# Shaping a minibinder for a lipoprotein-sorting protein

The target is the outer membrane lipoprotein-sorting protein from Alteromonadales.

Target sequence: MFKFISKISFCVISMVSLSTMAQTVYQEDSEAFDPQLSLISVDAFRSESDSVKISATVRAYDNDALKNEKQYDVYSSTNKKSLVVFKSASEQGQKVLMKESDFWMFMPRSRRPIRITPLQKLLGEASLGDIATLSWSKDYQVSSFSSDKSEIVFNLSANSSKASYQKIQLTVDKSDLFPLKAELYLRSGKHAKTATFDRGQRNGKSKVVAMSLQDQMQPGKRTVIAYDEIKPIKVPSKLFNPQILIRSDLDKLLTQ

Starting binder: MESKAAIVVKDFLLNLSFLSPEFLKDNPEVIKELKEVAKENEGEKDDDKILEKGEEVLEKYYE

Here is the predicted structure of the unmutated complex.
């Protein structure tokens, strides 16, 4: 009797036994799909490491004409910590710290960091929150999802009321979970902007190489965050301490 | 002695002038709106609540 069950259940109950094996397989396949775990796989296209240095160029366009271009280094660590270092000559010495959901601006020659918010714009349609974060799965829960033959749409809800985007509608490629589009909704419910993602190669793997941000109502105004380099590094924890940041040169903190 | 809300809003405006000078030029009424946040929240001691009110003002300019 019970040995027959382990044989994929073929005999006179072969259709039933096959149905039982099919039901078991369907149950395991059904239980294997987890939308929240899938969101982690989506994140892997943005970065495979929680500790990275990103070299980024942000370009603001108006009707396909480049209006402004600036460069940033982003040091990102585990547990929602990022340091954005302004690299353009006119902004040299400026830094933005994200620690959890709190944002701090550091100006050169100032000993007082300023509390700021992630929705404040960095350049064009890109905000401080847009450049400082590479992860959805740590900040959002999948509240619902739908799919067709080519795409999955995840409806994401923020884990914290401090997030500027309280809802995100994230569209991914069904075949590999590559992020295609993110529709970003403010606390008010307004559709602030739409992000689209460019596929490219990093170290022989398919990855996000750029994110384009467009205001919902101004299609001619587009801003591109190009991820020129993403390097796994050991980011010193003191880079994320506001009191140390105001007292120390960044180069010294990086060399220890 | 300034209230917590006045300090937070002053810093909020200072940061907008550094990062978003064109936004302020194009939308000068935002300055008045943020000063009203400071006035309406004079008794608030939690920076996060004041910052949230400031961000709600900015959200009105996403149309």
């Amino acid at each position: 009797m019970f040995k027959f069950i382990s044989k994929i259940s073929f005999c006179v109950i072969s259709m039933v036994s096959l149905s039982t094996m099919a039901q078991t397989v369907y149950q395991e396949d059904s239980e294997a799909f987890d939308p929240q775990l899938s969101l982690i796989s989506v994140d892997a296209f943005r970065s495979e490491s929680d500790s990275v240095k990103i070299s980024a160029t942000v370009r603001a366009y108006d009707n396909d004409a480049l209006k402004n271009e600036k460069q940033y280094d982003v040091y990102s660590s585990t547990n929602k910590k990022s340091l954005v270092v302004f690299k353009s000559a006119s902004e040299q010495g400026q830094k933005v710290l994200m620690k959890e959901s709190d944002f701090w601006m550091f100006m050169p020659r100032s000993r007082r960091p300023i509390r700021i918010t992630p929705l404040q714009k960095l350049l064009g349609e890109a905000s401080l929150g847009d450049i400082a974060t590479l992860s959805w799965s740590k900040d959002y829960q999948v509240s619902s999802f739908s799919s067709d033959k080519s795409e999955i749409v995840f409806n994401l809800s923020a884990n914290s009321s401090k997030a500027s985007y309280q809802k995100i509608q994230l569209t991914v490629d069904k075949s590999d979970l590559f992020p295609l589009k993110a529709e970003l909704y403010l606390r008010s419910g307004k559709h602030a902007k739409t992000a689209t993602f460019d596929r490219g190669q990093r170290n022989g793997k398919s990855k996000v190489v750029a994110m384009s941000l467009q205001d919902q109502m101004q299609p001619g105004k587009r801003t591109v965050i190009a991820y020129d380099e993403i390097k796994p590094i050991k980011v010193p924890s003191k880079l994320f301490n506001p009191q140390i940041l105001i007292r120390s040169d960044l180069d010294k903190l990086l060399t220890q | 002695m300034e209230s917590k809300a006045a300090i937070v809003v002053k810093d909020f405006l200072l940061n907008l002038s550094f990062l978003s000078p064109e936004f302020l030029k194009d939308n000068p009424e935002v300055i008045k709106e943020l000063k009203e946040v400071a006035k309406e929240n004079e008794g608030e001691k939690d920076d996060d609540k004041i910052l949230e009110k400031g961000e709600e003002v900015l959200e009105k300019y996403y149309e």

Every structure and binding outcome here is a computed prediction, untested by experiment.

## 1. F12Y

The binder's Phe12, in helix 1, grazes the target's Thr117 and Gln120. What does adding a hydroxyl do?

Prediction: A loss, with no reliable bound structure to explain it. The starting binder remains the working design, which only a predicted gain replaces.

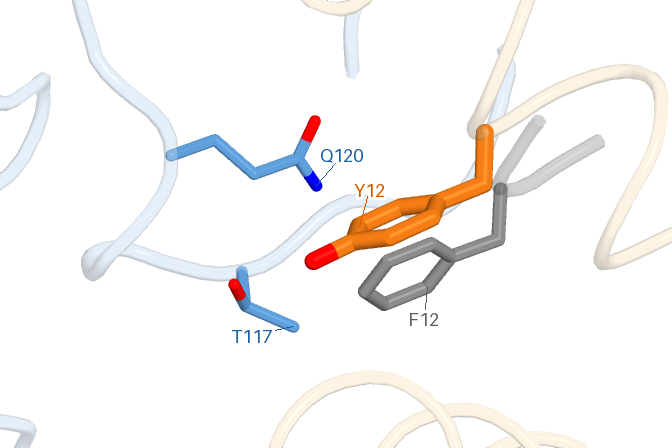
F12Y near Thr117 and Gln120, with the old side chain gray, the new one orange and target residues blue. Throughout, dashed lines are the polar contacts of just the one model drawn; the discussion ignores those that don't recur across predictions.

## 2. D11Q

Asp11, in helix 1, forms a salt bridge with target Arg112 and rests against Ile114. Can neutral glutamine stand in?

Prediction: The variant is expected to bind more weakly. Its placement is uncertain, but losing the charge pair is a plausible cause.

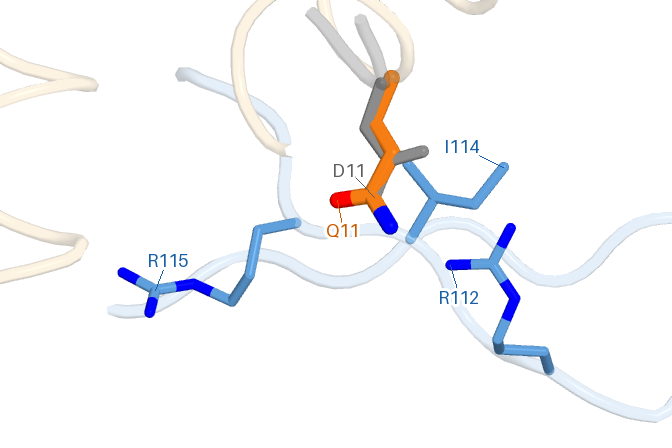
D11Q beside target Arg112, Ile114 and Arg115.

## 3. L16Y

Leu16, in helix 1, leans on target Gln120. How does a bulkier aromatic ring fare?

Prediction: A loss. No dependable binding geometry emerges, so the cause stays open.

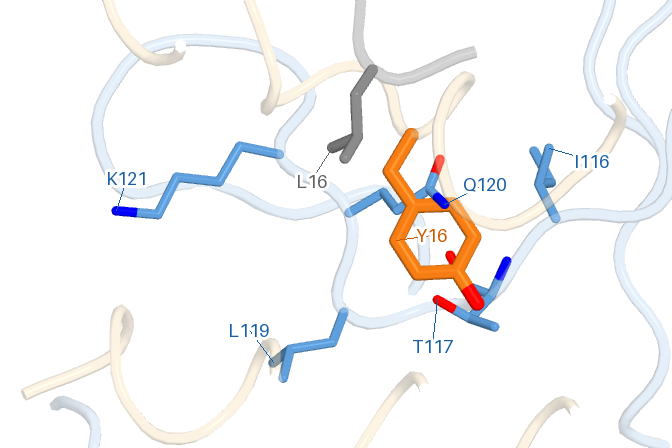
L16Y, overlaid on the earlier design's pose, near target Gln120 and Lys121.

## 4. E63L

The binder's terminal loop ends in Glu63, which brushes target Lys190 and Met217. What if it becomes hydrophobic?

Prediction: A gain, and E63L enters the working design. Leucine skims the same residues plus target Ala192 and Gln216, contacts too faint to explain the result.

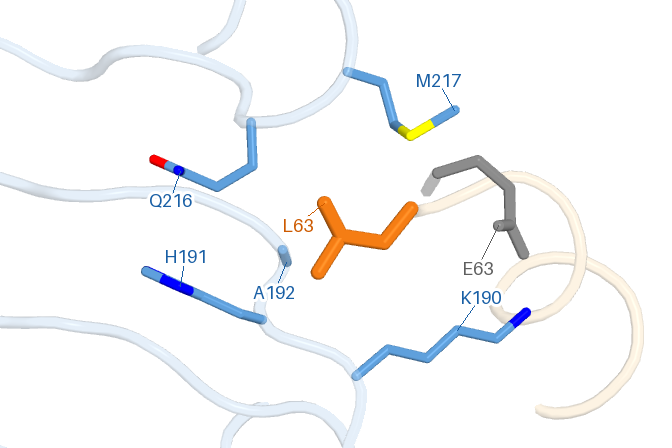
E63L among target Lys190, Ala192, Gln216 and Met217.

## 5. D11E

Glutamate keeps the charge that pairs binder Asp11 with target Arg112. Does its extra length matter?

Prediction: The variant is expected to bind more weakly. Glu11 touches target Ile114 but lacks the salt bridge, suggesting that geometry matters alongside charge.

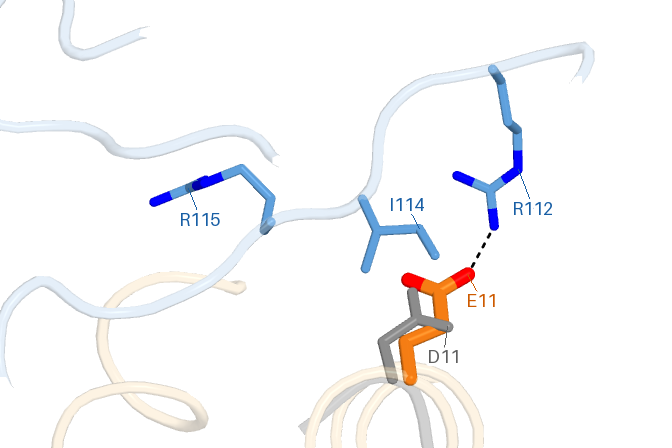
D11E with target Arg112 and Ile114.

## 6. E59R

Glu59, in helix 4, meets the target through packing at Leu186, a salt bridge to Arg187 and a hydrogen bond to Ser188's backbone. What follows from reversing its charge?

Prediction: A large loss. The complex cannot be modelled confidently, though repulsion from Arg187 is a likely cause.

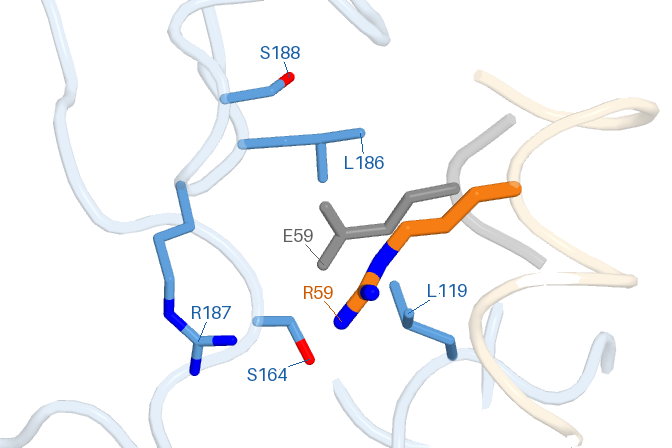
E59R facing target Leu186, Arg187 and Ser188.

## 7. Y62F

Tyr62, in the terminal loop, lies against target Leu119, Lys121, Leu186 and Ala192, while its backbone hydrogen-bonds to Lys190. Is its hydroxyl needed?

Prediction: Removing it brings a loss. Phe62 retains only the Lys121 contact, so the hydroxyl may help seat the ring.

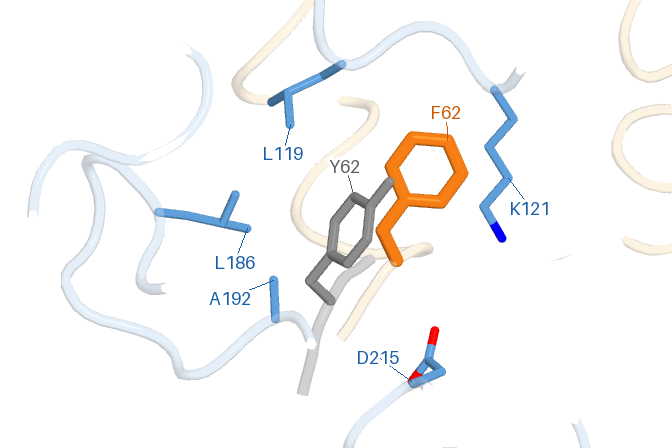
Y62F amid target Leu119, Lys121, Leu186 and Ala192.

## 8. L19A

In the working design, Leu19 of helix 1 touches target Met105. What happens when it shrinks to alanine?

Prediction: Weaker binding is expected, with no trustworthy placement. Alanine is probably too short to reach this hydrophobic surface.

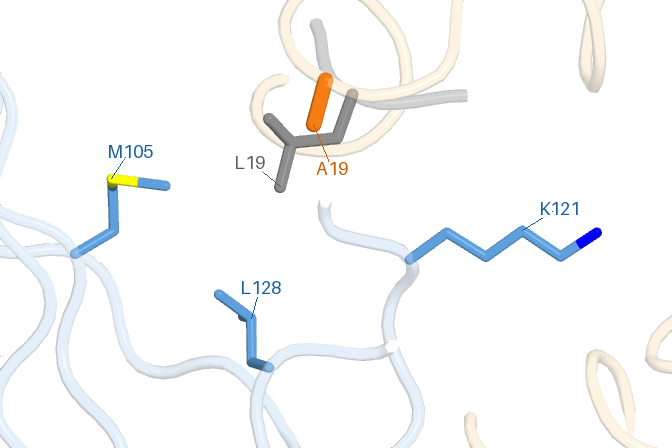
L19A near target Met105 and Leu128.

## 9. E55L

Glu55, in helix 4, hydrogen-bonds to target Thr117, Ser164 and the Leu119 backbone, and pairs with Arg187. How does leucine fare here?

Prediction: A large loss, without a reliable structure. Leucine's side chain can make none of those polar bonds, which likely explains it.

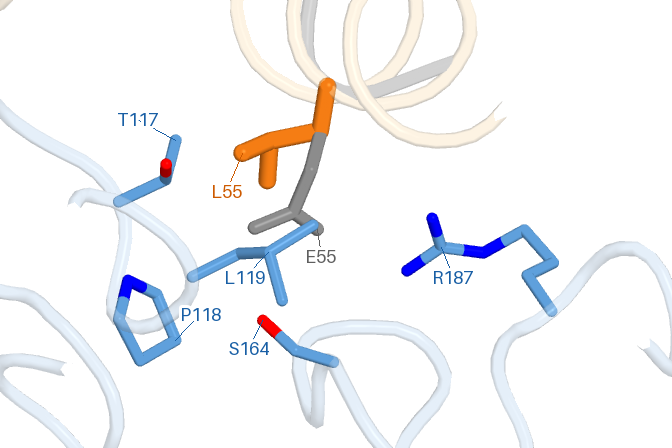
E55L, overlaid on the earlier design's pose, with target Thr117, Leu119, Ser164 and Arg187.

## 10. E52D

Glu52, also in helix 4, lies along target Arg187 and forms a salt bridge with it. What does a shorter acid do?

Prediction: Essentially no change, and Glu52 stays. Asp52 hardly reaches Arg187, so this bridge appears dispensable.

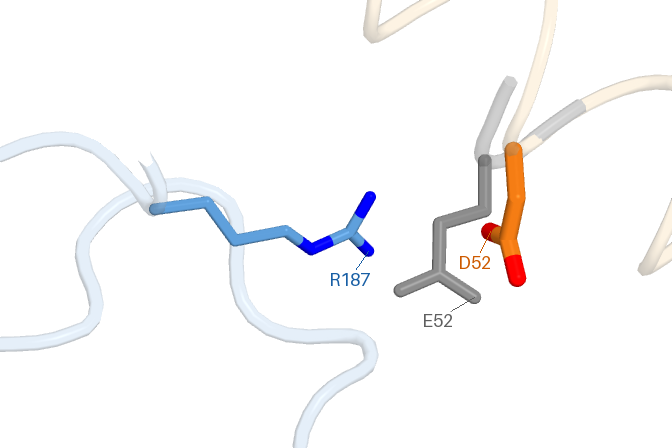
E52D beside target Arg187.

## 11. D11W and F12Y

Binder Asp11 engages target Arg112 and Ile114, while binder Phe12 grazes Thr117 and Gln120. What if both grow?

Prediction: Together they give a loss. Trp11 contacts target Met107 and Ile114, and Tyr12 meets Gln120, but the Arg112 bridge disappears and contacts shift along both helices. Neither edit can take the blame alone.

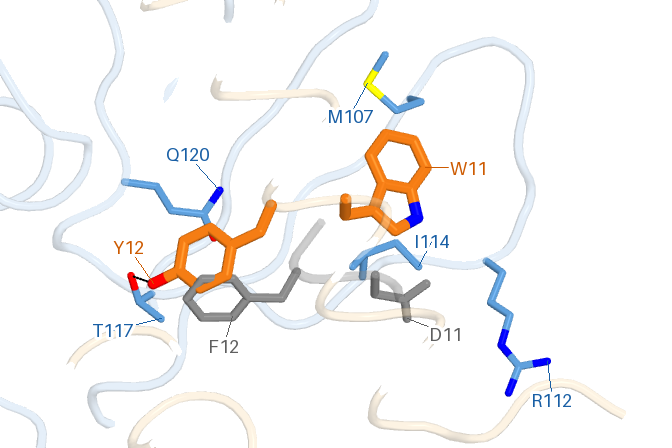
D11W and F12Y with target Met107, Arg112, Ile114 and Gln120.

## 12. F12Y

Binder Phe12 still brushes target Thr117 and Gln120. How does tyrosine alone behave now that the working design carries Leu63?

Prediction: The variant is expected to bind far more weakly. Its position on the target is unresolved, leaving no structural explanation.

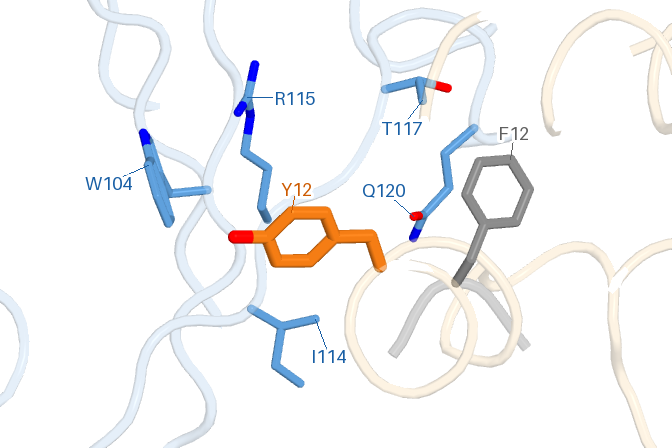
F12Y near target Ile114, Thr117 and Gln120.

## 13. N15V

Asn15, in helix 1, sits against target Ile116. What comes of trading its amide for a branched hydrocarbon?

Prediction: A large gain, and N15V is carried forward. Val15 contacts target Met105 and Ile116, while binder Phe18, Leu19 and Leu51 pick up Met105, Leu128 and Ile116, respectively. Valine probably suits this nonpolar patch because burying it strands no polar group. Binder Glu52 loses its salt bridge, again suggesting that it is optional.

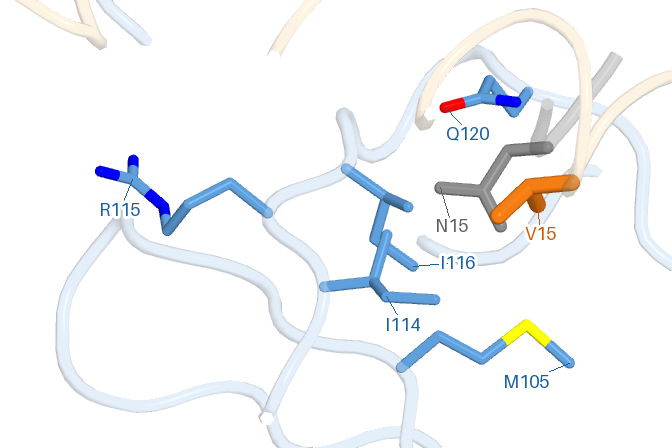
N15V facing target Met105, Ile114 and Ile116.

## 14. I7Q

Ile7, in helix 1, only skims target Arg112. Does a polar side chain make a difference?

Prediction: About level, so Ile7 remains. Gln7 makes no lasting target contact, suggesting a peripheral position. Elsewhere, binder Glu52 regains its bridge.

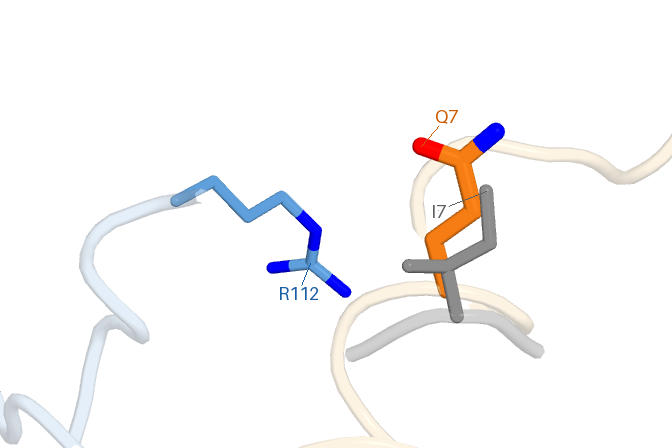
I7Q near target Arg112.

## 15. F12Y and L63G

Binder Phe12 now rests on target Gln120, and binder Leu63 lightly touches Lys190, Asp215 and Met217. What if one gains a hydroxyl and the other loses its side chain?

Prediction: The variant is expected to bind more tightly, and both edits join the working design. Tyr12 contacts target Ile116, Thr117 and Gln120, hydrogen-bonding to Thr117. The Gly63 backbone hydrogen-bonds to target Asp215 and Ala192's backbone, perhaps helped by glycine's flexibility.

Tyrosine's earlier predicted losses all precede Val15, so its effect may depend on its surroundings, or glycine may offset it. This step cannot separate the two edits.

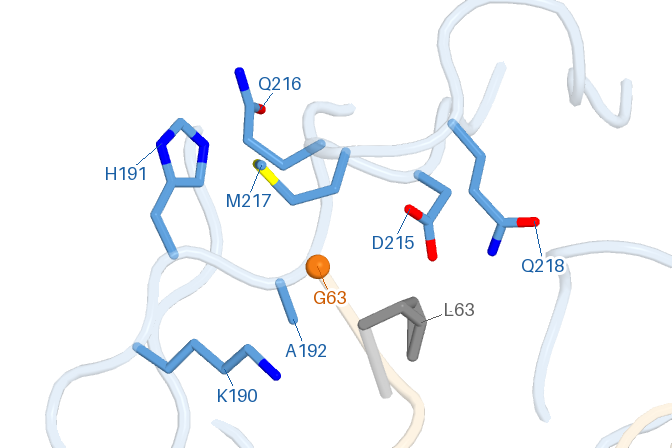
L63G among target Lys190, Ala192, Asp215 and Met217.

## 16. V15E

Binder Val15 now nestles against target Met105, Ile114 and Ile116. How does an acid fare there?

Prediction: A large loss. Glu15 still touches Met105 and Ile116 and hydrogen-bonds to target Gln120, but binder Tyr12 and Leu19 lose some packing. Placing a charge against nonpolar residues probably costs more than the bond repays.

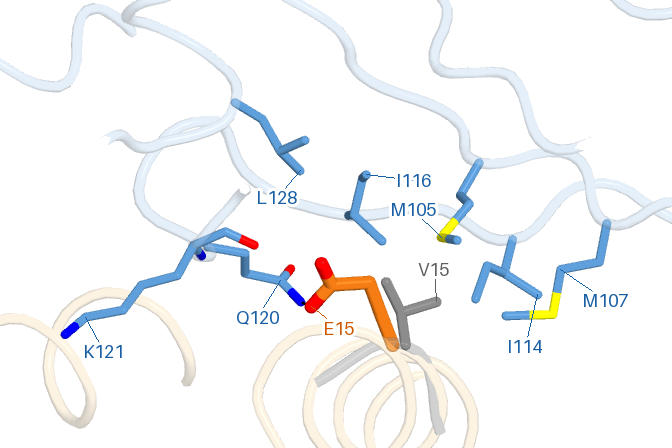
V15E with target Met105, Ile114, Ile116 and Gln120.

## 17. L19Y

Binder Leu19 now contacts target Phe86 and Leu128. What does a larger side chain bring?

Prediction: Weaker binding is expected. Tyr19 reaches target Phe86, Met105, Met107 and Leu122 and hydrogen-bonds to Gln94, yet binder Tyr12, Val15 and Phe18 all give up packing. The ring may nudge helix 1 out of its seat.

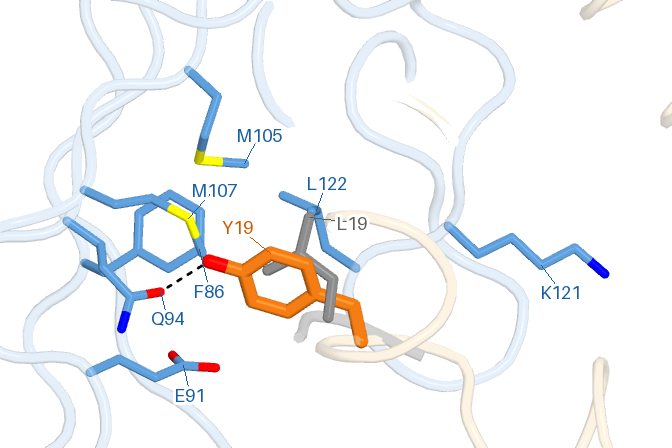
L19Y amid target Phe86, Gln94, Met105, Met107 and Leu122.

## 18. K60D

Lys60, in helix 4, hydrogen-bonds through its backbone to target Lys190. Does reversing its charge matter?

Prediction: No appreciable change, and Lys60 is kept. Asp60 only brushes Lys190, so the side chain seems to contribute little.

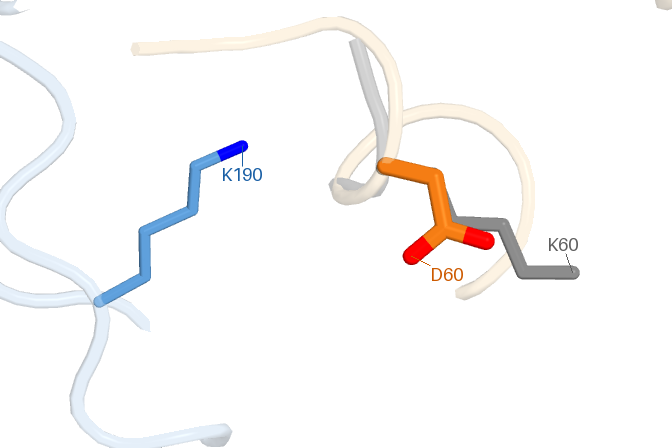
K60D beside target Lys190.

## What this target wants

The best design combines F12Y, N15V and E63G, the last by way of leucine, and is predicted to bind far more tightly than the start.

Final binder: MESKAAIVVKDYLLVLSFLSPEFLKDNPEVIKELKEVAKENEGEKDDDKILEKGEEVLEKYYG

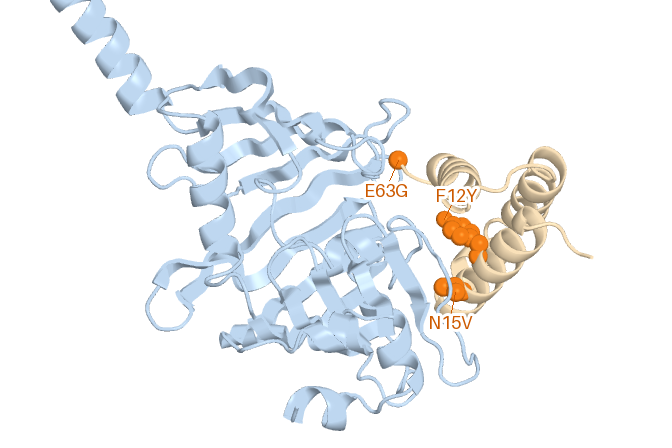
The final complex, with the target pale blue, the binder pale orange and side chains that differ from the start as orange spheres.

On binder helix 1, the predictions favor well-fitted hydrophobic side chains. Val15, against target Met105, Ile114 and Ile116, has the clearest support. Leucine suits position 19 better than alanine or tyrosine, and position 16 better than tyrosine. At position 11, short, acidic aspartate is preferred opposite target Arg112.

On helix 4, they favor glutamates at 55 and 59, facing target Arg187, while positions 52 and 60 tolerate aspartate. The terminal loop does better with Tyr62 than with phenylalanine. Tyr12 and Gly63 are supported only as a pair, in a binder that already has Val15.

The predictions argue most strongly against an acid at binder position 15, a hydrophobic replacement for Glu55, a positive charge at 59, and Tyr12 without Val15 and Gly63. They also caution against bulk that wins local contacts while its neighbors lose theirs.